Engineer: The target is DksA from Vibrionaceae: MLDIKKVAQLQQNLESEKEEVRSRLEDALIRLTGLETSHVPTAHLIKLCRHESEKLHEDGLRLEKIDAAICAIHTGLFGLCADCEEEIDAHDLEKDAAEPRCSSCREHSLYVHDRPQ

The starting minibinder is: SEEREERKKIIRMHIRILEEALEEAKERLEEMEKSGDASPAAIQNVKDEIEFLKDFIKKLEEQLKK

In silico complex, binder last:
């Protein structure tokens, strides 16, 4: 069980990584299109990156996880597994605050195709 | 050149994605206004999203001319 202070620290870490990933994606968008843009909403960056390959696709997936975790904090759902709604182990969240699934559901996903939609 | 044509293909793809997002936002706004349950702030956020998408699409369309 995570206390309020730990959740606040994890939120700060998520916000910091969000900005780093967003910056890389916005720079890549400039290189790909020639259009100098900034402050592109996160949801649109995620959508645009789904159609790219290699590093941009991976950063888009990461941004999606980060954004979902921040949203979960704001809605009081942080730390609950996206699949089964059981609590995610605190140590897993300390390793990766954007982790969306408990260990049981992660093991199940590894045995099947685990590409997110 | 080949690089310029590849850039234009990427831009056209992004315009298509953003046009779909624009239509989805317009549908969401219509549903929010019809239901009457959405707060004024939530409605304004969707209106702001729609204006952003229109402007972004317009800028990308202008980029196709370069």

Analyst: Every structure and every shift in binding here is a prediction, not a measurement.

Engineer: Does the H14F variant bind less or more avidly than the starting design?

Analyst: More avidly, by prediction, so it becomes the current lead. In the binder's first helix, His14 touches target Leu48 and hydrogen-bonds to Glu52. Phe14 gives up that bond but reaches Leu29 and Thr33 as well as Leu48. Covering this largely nonpolar patch probably outweighs the lost bond, and binder Gln63's lost hold on target Gly34.

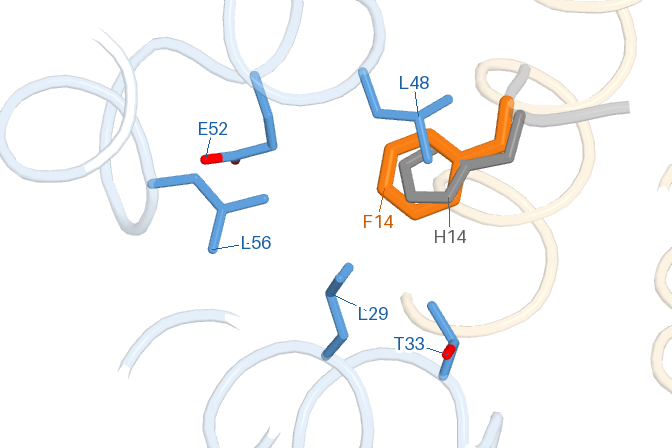
H14F near Leu29, Thr33, Leu48 and Glu52, with the old side chain gray, the new one orange and target residues blue. In every panel, a dashed line is a polar contact in that particular model; a bond that most other predictions lack is treated as absent in the text.

Engineer: Does R7L with F14Y improve affinity?

Analyst: No, predicted affinity drops sharply. Binder Arg7 and Phe14 both meet target Thr33, but the variant has no reliable placement to compare. Tyrosine's hydroxyl may suit the nonpolar patch poorly, though either substitution could be responsible.

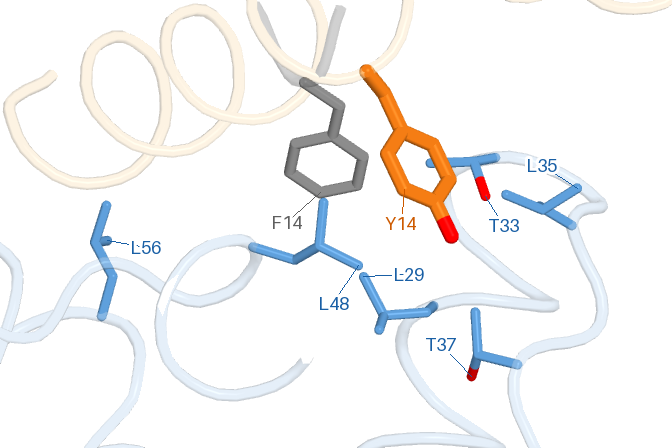
F14Y near target Leu29, Thr33 and Leu48.

Engineer: Would you expect R7M with F52W to help engagement?

Analyst: Yes, it should help, and both carry forward. Binder Met7 adds target Leu32 to arginine's Thr33 contact. On the second helix, Trp52 lies against target Val40, Pro41 and His44, as phenylalanine does, while binder Phe56 loses Val40. Extra nonpolar surface at either position may explain the gain.

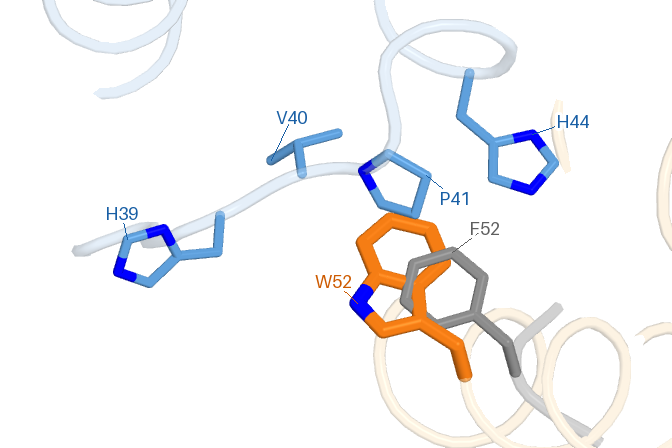
F52W beside target Val40, Pro41 and His44.

Engineer: I'm considering ordering M7S with L53T. Does it bind better or worse than the current lead?

Analyst: Worse; computed binding drops. Binder Ser7 trades methionine's packing for a hydrogen bond to target Leu32's backbone, and Thr53 trades leucine's packing for one to target His44. The bonds apparently don't repay the lost nonpolar contact.

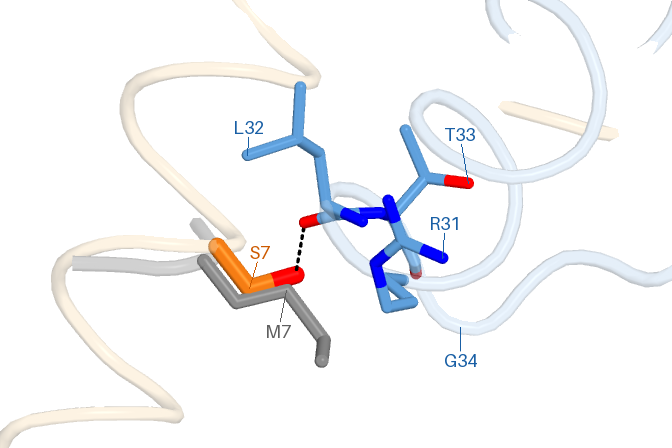
M7S beside target Leu32 and Thr33.

Engineer: Label A21S with K59A as gain, loss or neutral.

Analyst: A predicted gain, making this the current lead. Binder Ala21 only grazes target Lys47, whereas Ser21 hydrogen-bonds to it. Ala59 keeps lysine's contact with target Leu35, and binder Met13 picks up target Glu52. The new bond is a plausible contributor, but isn't tested alone.

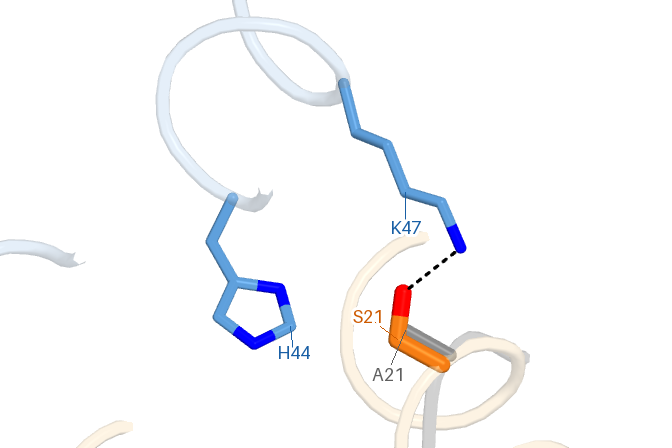
A21S near target His44 and Lys47.

Engineer: Does I10V with F56L bind less or more avidly?

Analyst: Far less avidly, as modelled. Binder Val10 preserves the contact with target Leu32, but Leu56 scarcely reaches target Leu35 and Thr37, where Phe56 rests. That loop may need the ring's reach.

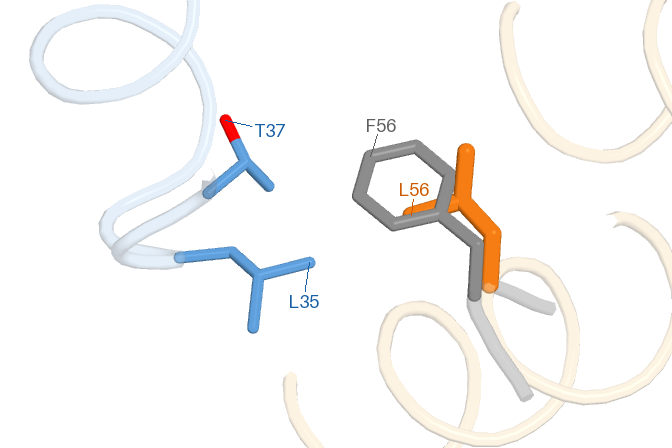
F56L beside target Leu35 and Thr37.

Engineer: Does L18G with E49G improve affinity?

Analyst: No, computed affinity falls steeply, and no dependable binding arrangement emerges. Binder Leu18 contacts target Leu48, while Glu49 touches and hydrogen-bonds to target His44. Glycines remove both side chains and may also loosen both helices.

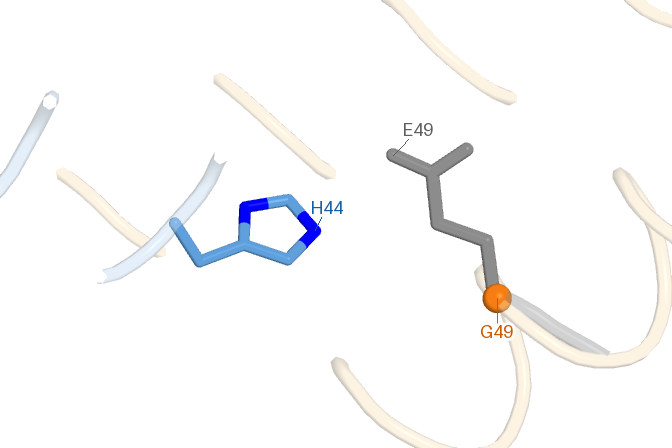
E49G near target His44, with the variant laid onto the earlier design's pose.

Engineer: Should F14H help the binder engage?

Analyst: No, it should hinder engagement. Binder His14 regains its bond to target Glu52 but loses Leu29 and Thr33, and binder Met13 parts from Glu52. This lone reversal supports the inference that packing matters more here than the bond.

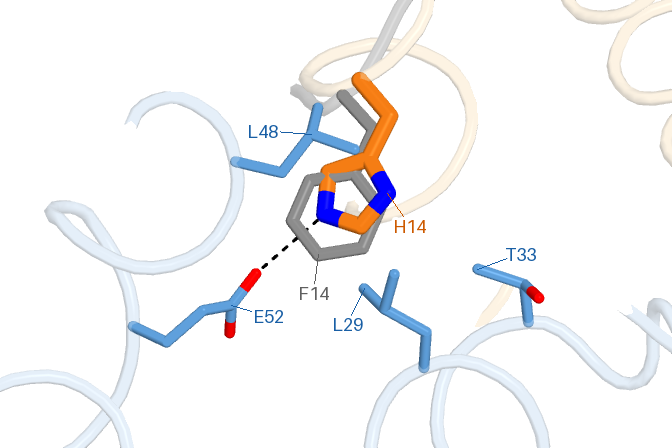
F14H among target Leu29, Thr33, Leu48 and Glu52.

Engineer: If I order L53T with F56L, should I expect better or worse binding?

Analyst: Much worse, by prediction. Binder Thr53 swaps packing for a hydrogen bond to target His44, while binder Glu49 loses its own. Leu56 only brushes the target, including Leu35. Both F56L designs fare very badly, which points toward the missing ring without isolating it.

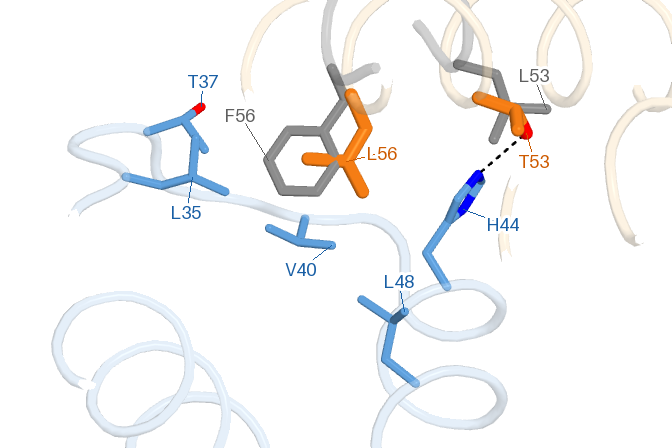
F56L and L53T near target Leu35, Thr37, Val40 and His44.

Engineer: Is L53I a gain, a loss or neutral?

Analyst: A predicted loss. Binder Ile53 still rests against target His44, and binder Met7 loses a contact the current lead makes with target Gly34. The contacts explain little; isoleucine's branching near the backbone may fit this helix less well.

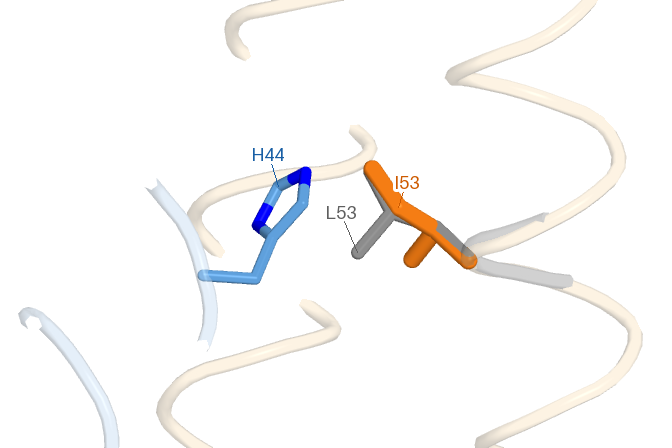
L53I beside target His44.

Engineer: Does M7Q with I11Q bind less or more avidly?

Analyst: Far less avidly, the prediction says. Binder Gln7 keeps target Leu32 but drops Thr33 and Gly34. Gln11 retains isoleucine's contact with Thr33 and bonds to its backbone, but binder Gln63 loses its bond there. Polar side chains seem a poor exchange along this stretch.

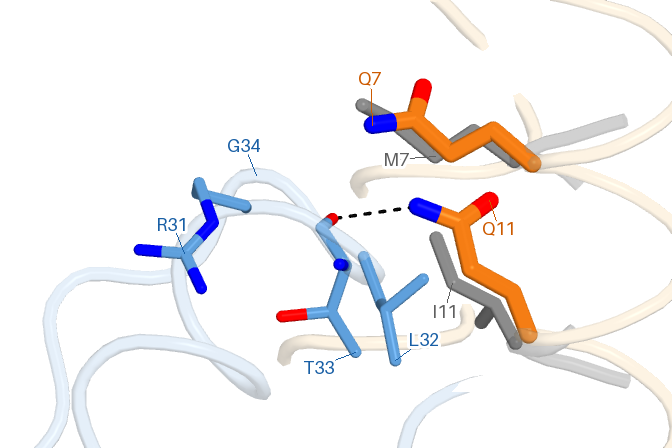
M7Q and I11Q near target Leu32, Thr33 and Gly34.

Engineer: Does K34A improve affinity?

Analyst: No, predicted affinity is about steady, so the current lead stays. Neither lysine nor alanine at this first-helix binder position makes lasting contact with the target.

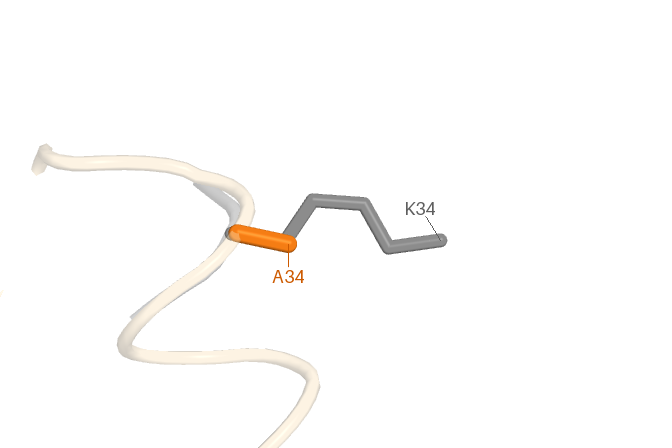
K34A, with no target residue close enough to draw.

Engineer: Would you expect L18V with A59R to help?

Analyst: No, it should hinder engagement. Shortening binder Leu18 to valine leaves target Leu48 almost out of reach, a likely cost. Arg59 touches target Leu35 as alanine does, while neighbouring binder Leu60 loses target Thr33.

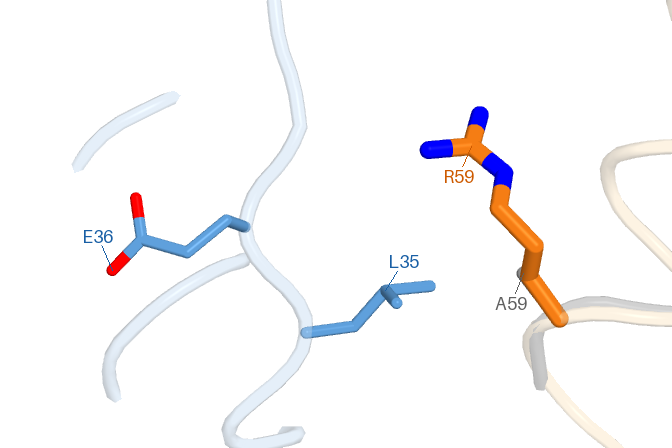
A59R beside target Leu35 and Glu36.

Engineer: Before I order I10M with M13N, does it bind better or worse?

Analyst: Far worse in the model. Binder Met10 keeps target Leu32, but Asn13 hardly meets target His51 and Glu52, which Met13 lies against. Binder Met7 also loses target Gly34, and Gln63 its bond to Thr33, so the damage may be spread out.

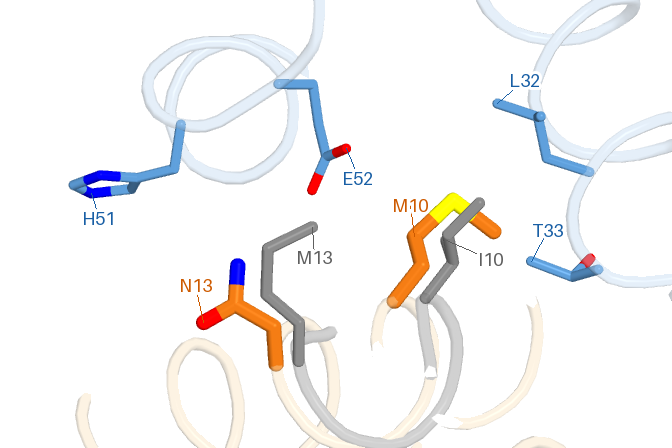
I10M and M13N near target Leu32, Thr33, His51 and Glu52.

Engineer: Label I11N with I17W: gain, loss or neutral?

Analyst: A large predicted loss. Binder Ile11 contacts target Thr33, and Ile17 nestles against target Lys47, Leu48 and His51. Tryptophan might crowd that site, but with no trustworthy complex for the variant, this is conjecture.

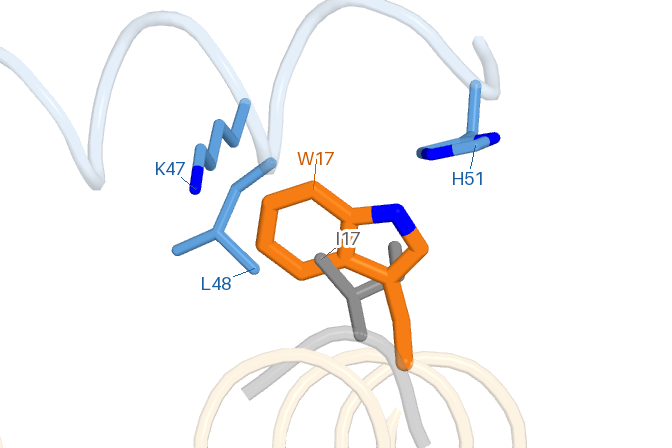
I17W near target Lys47, Leu48 and His51.

Engineer: Does M7A with L53M bind less or more avidly?

Analyst: Less avidly, as computed. Binder Ala7 only skims target Leu32 and Thr33, while Met53 keeps target His44. Binder Phe14 loses Thr33, Phe56 exchanges Leu35 and Thr37 for Val40, and binder Glu6 nears the like-charged target Glu52. The fit seems to shift broadly.

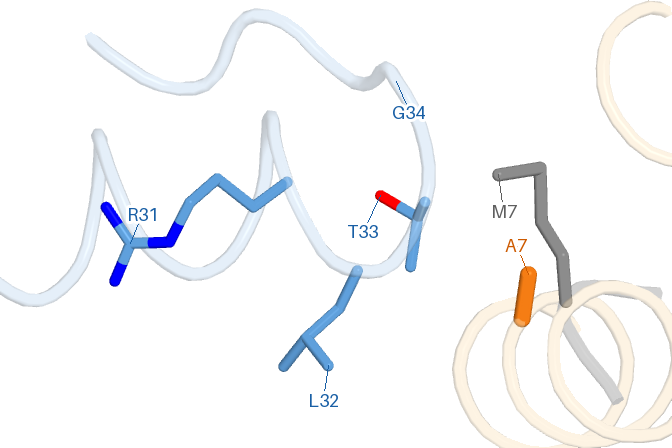
M7A beside target Leu32, Thr33 and Gly34.

Engineer: Does E24P with L60V improve affinity?

Analyst: No, expected affinity plunges, and the binder's placement is uncertain. Binder Glu24 forms a salt bridge with target Lys47, and Leu60 contacts target Thr33 and Leu35. Proline removes the charge and may kink the first helix, while valine has less reach.

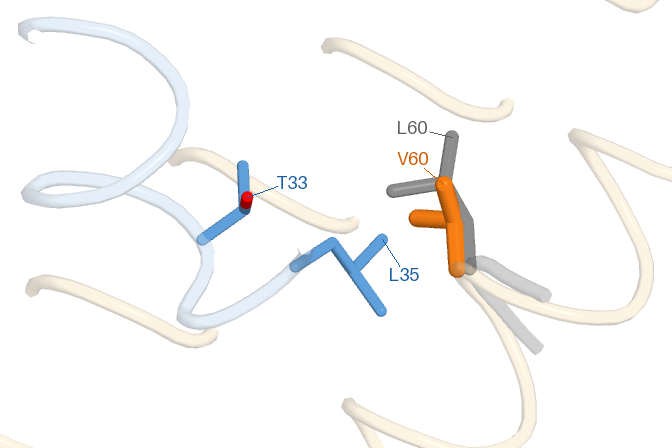
L60V near target Thr33 and Leu35.

Engineer: Should I11N with F14M help engagement?

Analyst: No, it should hinder it greatly. Binder Asn11 keeps target Thr33 and adds a backbone bond, and Met14 meets the same residues as phenylalanine, so the local contacts don't explain it. Elsewhere, binder Met7 loses target Leu32 and Met13 loses His51, which may contribute.

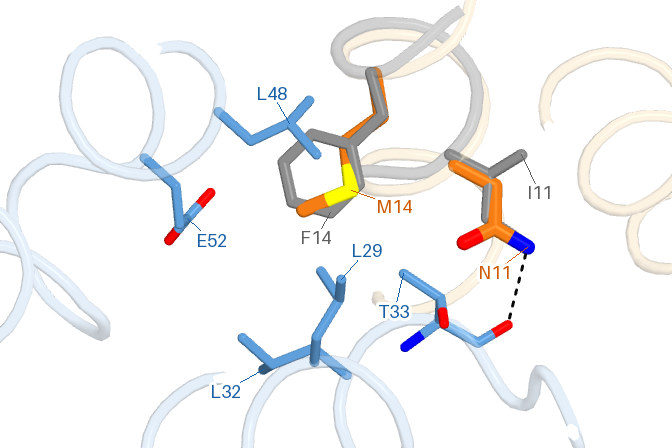
F14M and I11N near target Leu29, Leu32, Thr33 and Leu48.

Engineer: I'm weighing an order for M13K with I17M. Better or worse?

Analyst: Better; predicted binding improves, and this becomes the current lead. Binder Lys13 replaces packing against target His51 and Glu52 with a salt bridge to Glu52. Met17 keeps target Lys47 and Leu48 but not His51. The new charge pair may help offset binder Glu24's lost bridge to Lys47 and lost packing by binder Glu49 and Gln63, though neither substitution is isolated.

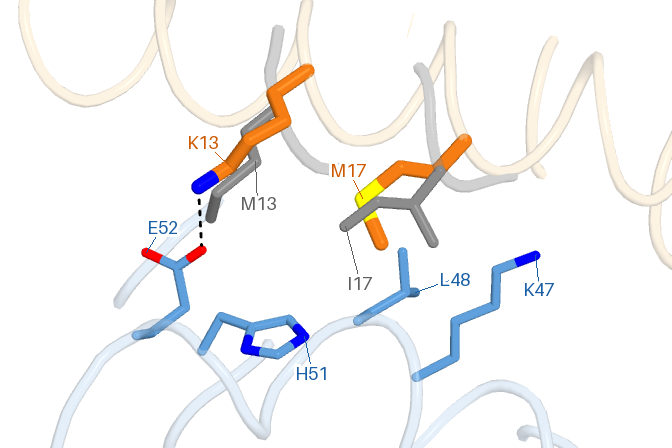
I17M and M13K near target Lys47, Leu48, His51 and Glu52.

Engineer: Which design is best overall?

Analyst: That one, carrying R7M, M13K, H14F, I17M, A21S, F52W and K59A. It is predicted to bind far better than the start, with a confidently modelled interface.

Its sequence is: SEEREEMKKIIRKFIRMLEESLEEAKERLEEMEKSGDASPAAIQNVKDEIEWLKDFIKALEEQLKK

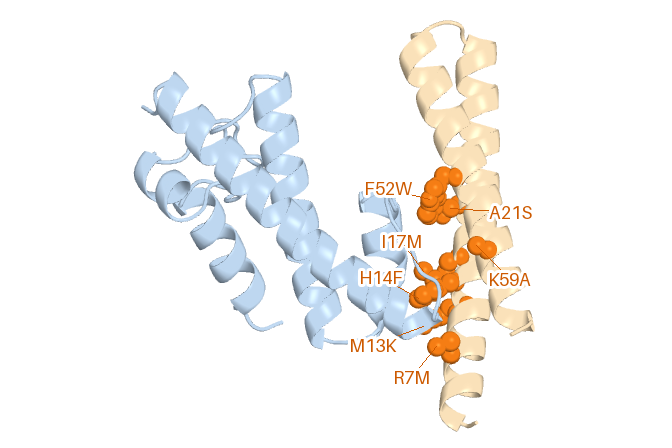
The whole final complex, with the target pale blue, the binder pale orange and side chains that differ from the start as orange spheres.

Engineer: What does this target want from a binder?

Analyst: The predictions favor nonpolar packing supported by a few polar contacts. The clearest preferences, from single substitutions, are phenylalanine over histidine at binder position 14, against target Leu29, Thr33 and Leu48, and leucine over isoleucine at 53, against His44.

Paired substitutions suggest the rest. Binder Met7, Ile10 and Ile11 cover target Leu32 to Gly34, and Met17 and Leu18 cover Leu48. Aromatic rings at binder positions 52 and 56, with Leu60, meet the target loop from Leu35 to Pro41, while alanine suffices at 59. The favored polar pairs join binder Lys13, Ser21 and Glu49 to target Glu52, Lys47 and His44, respectively.

The predictions disfavor designs that shorten the packing residues at 7, 18 or 56, trade packing for hydrogen bonds at 7, 14 or 53, make 11 polar, or put glycine or proline in the helices.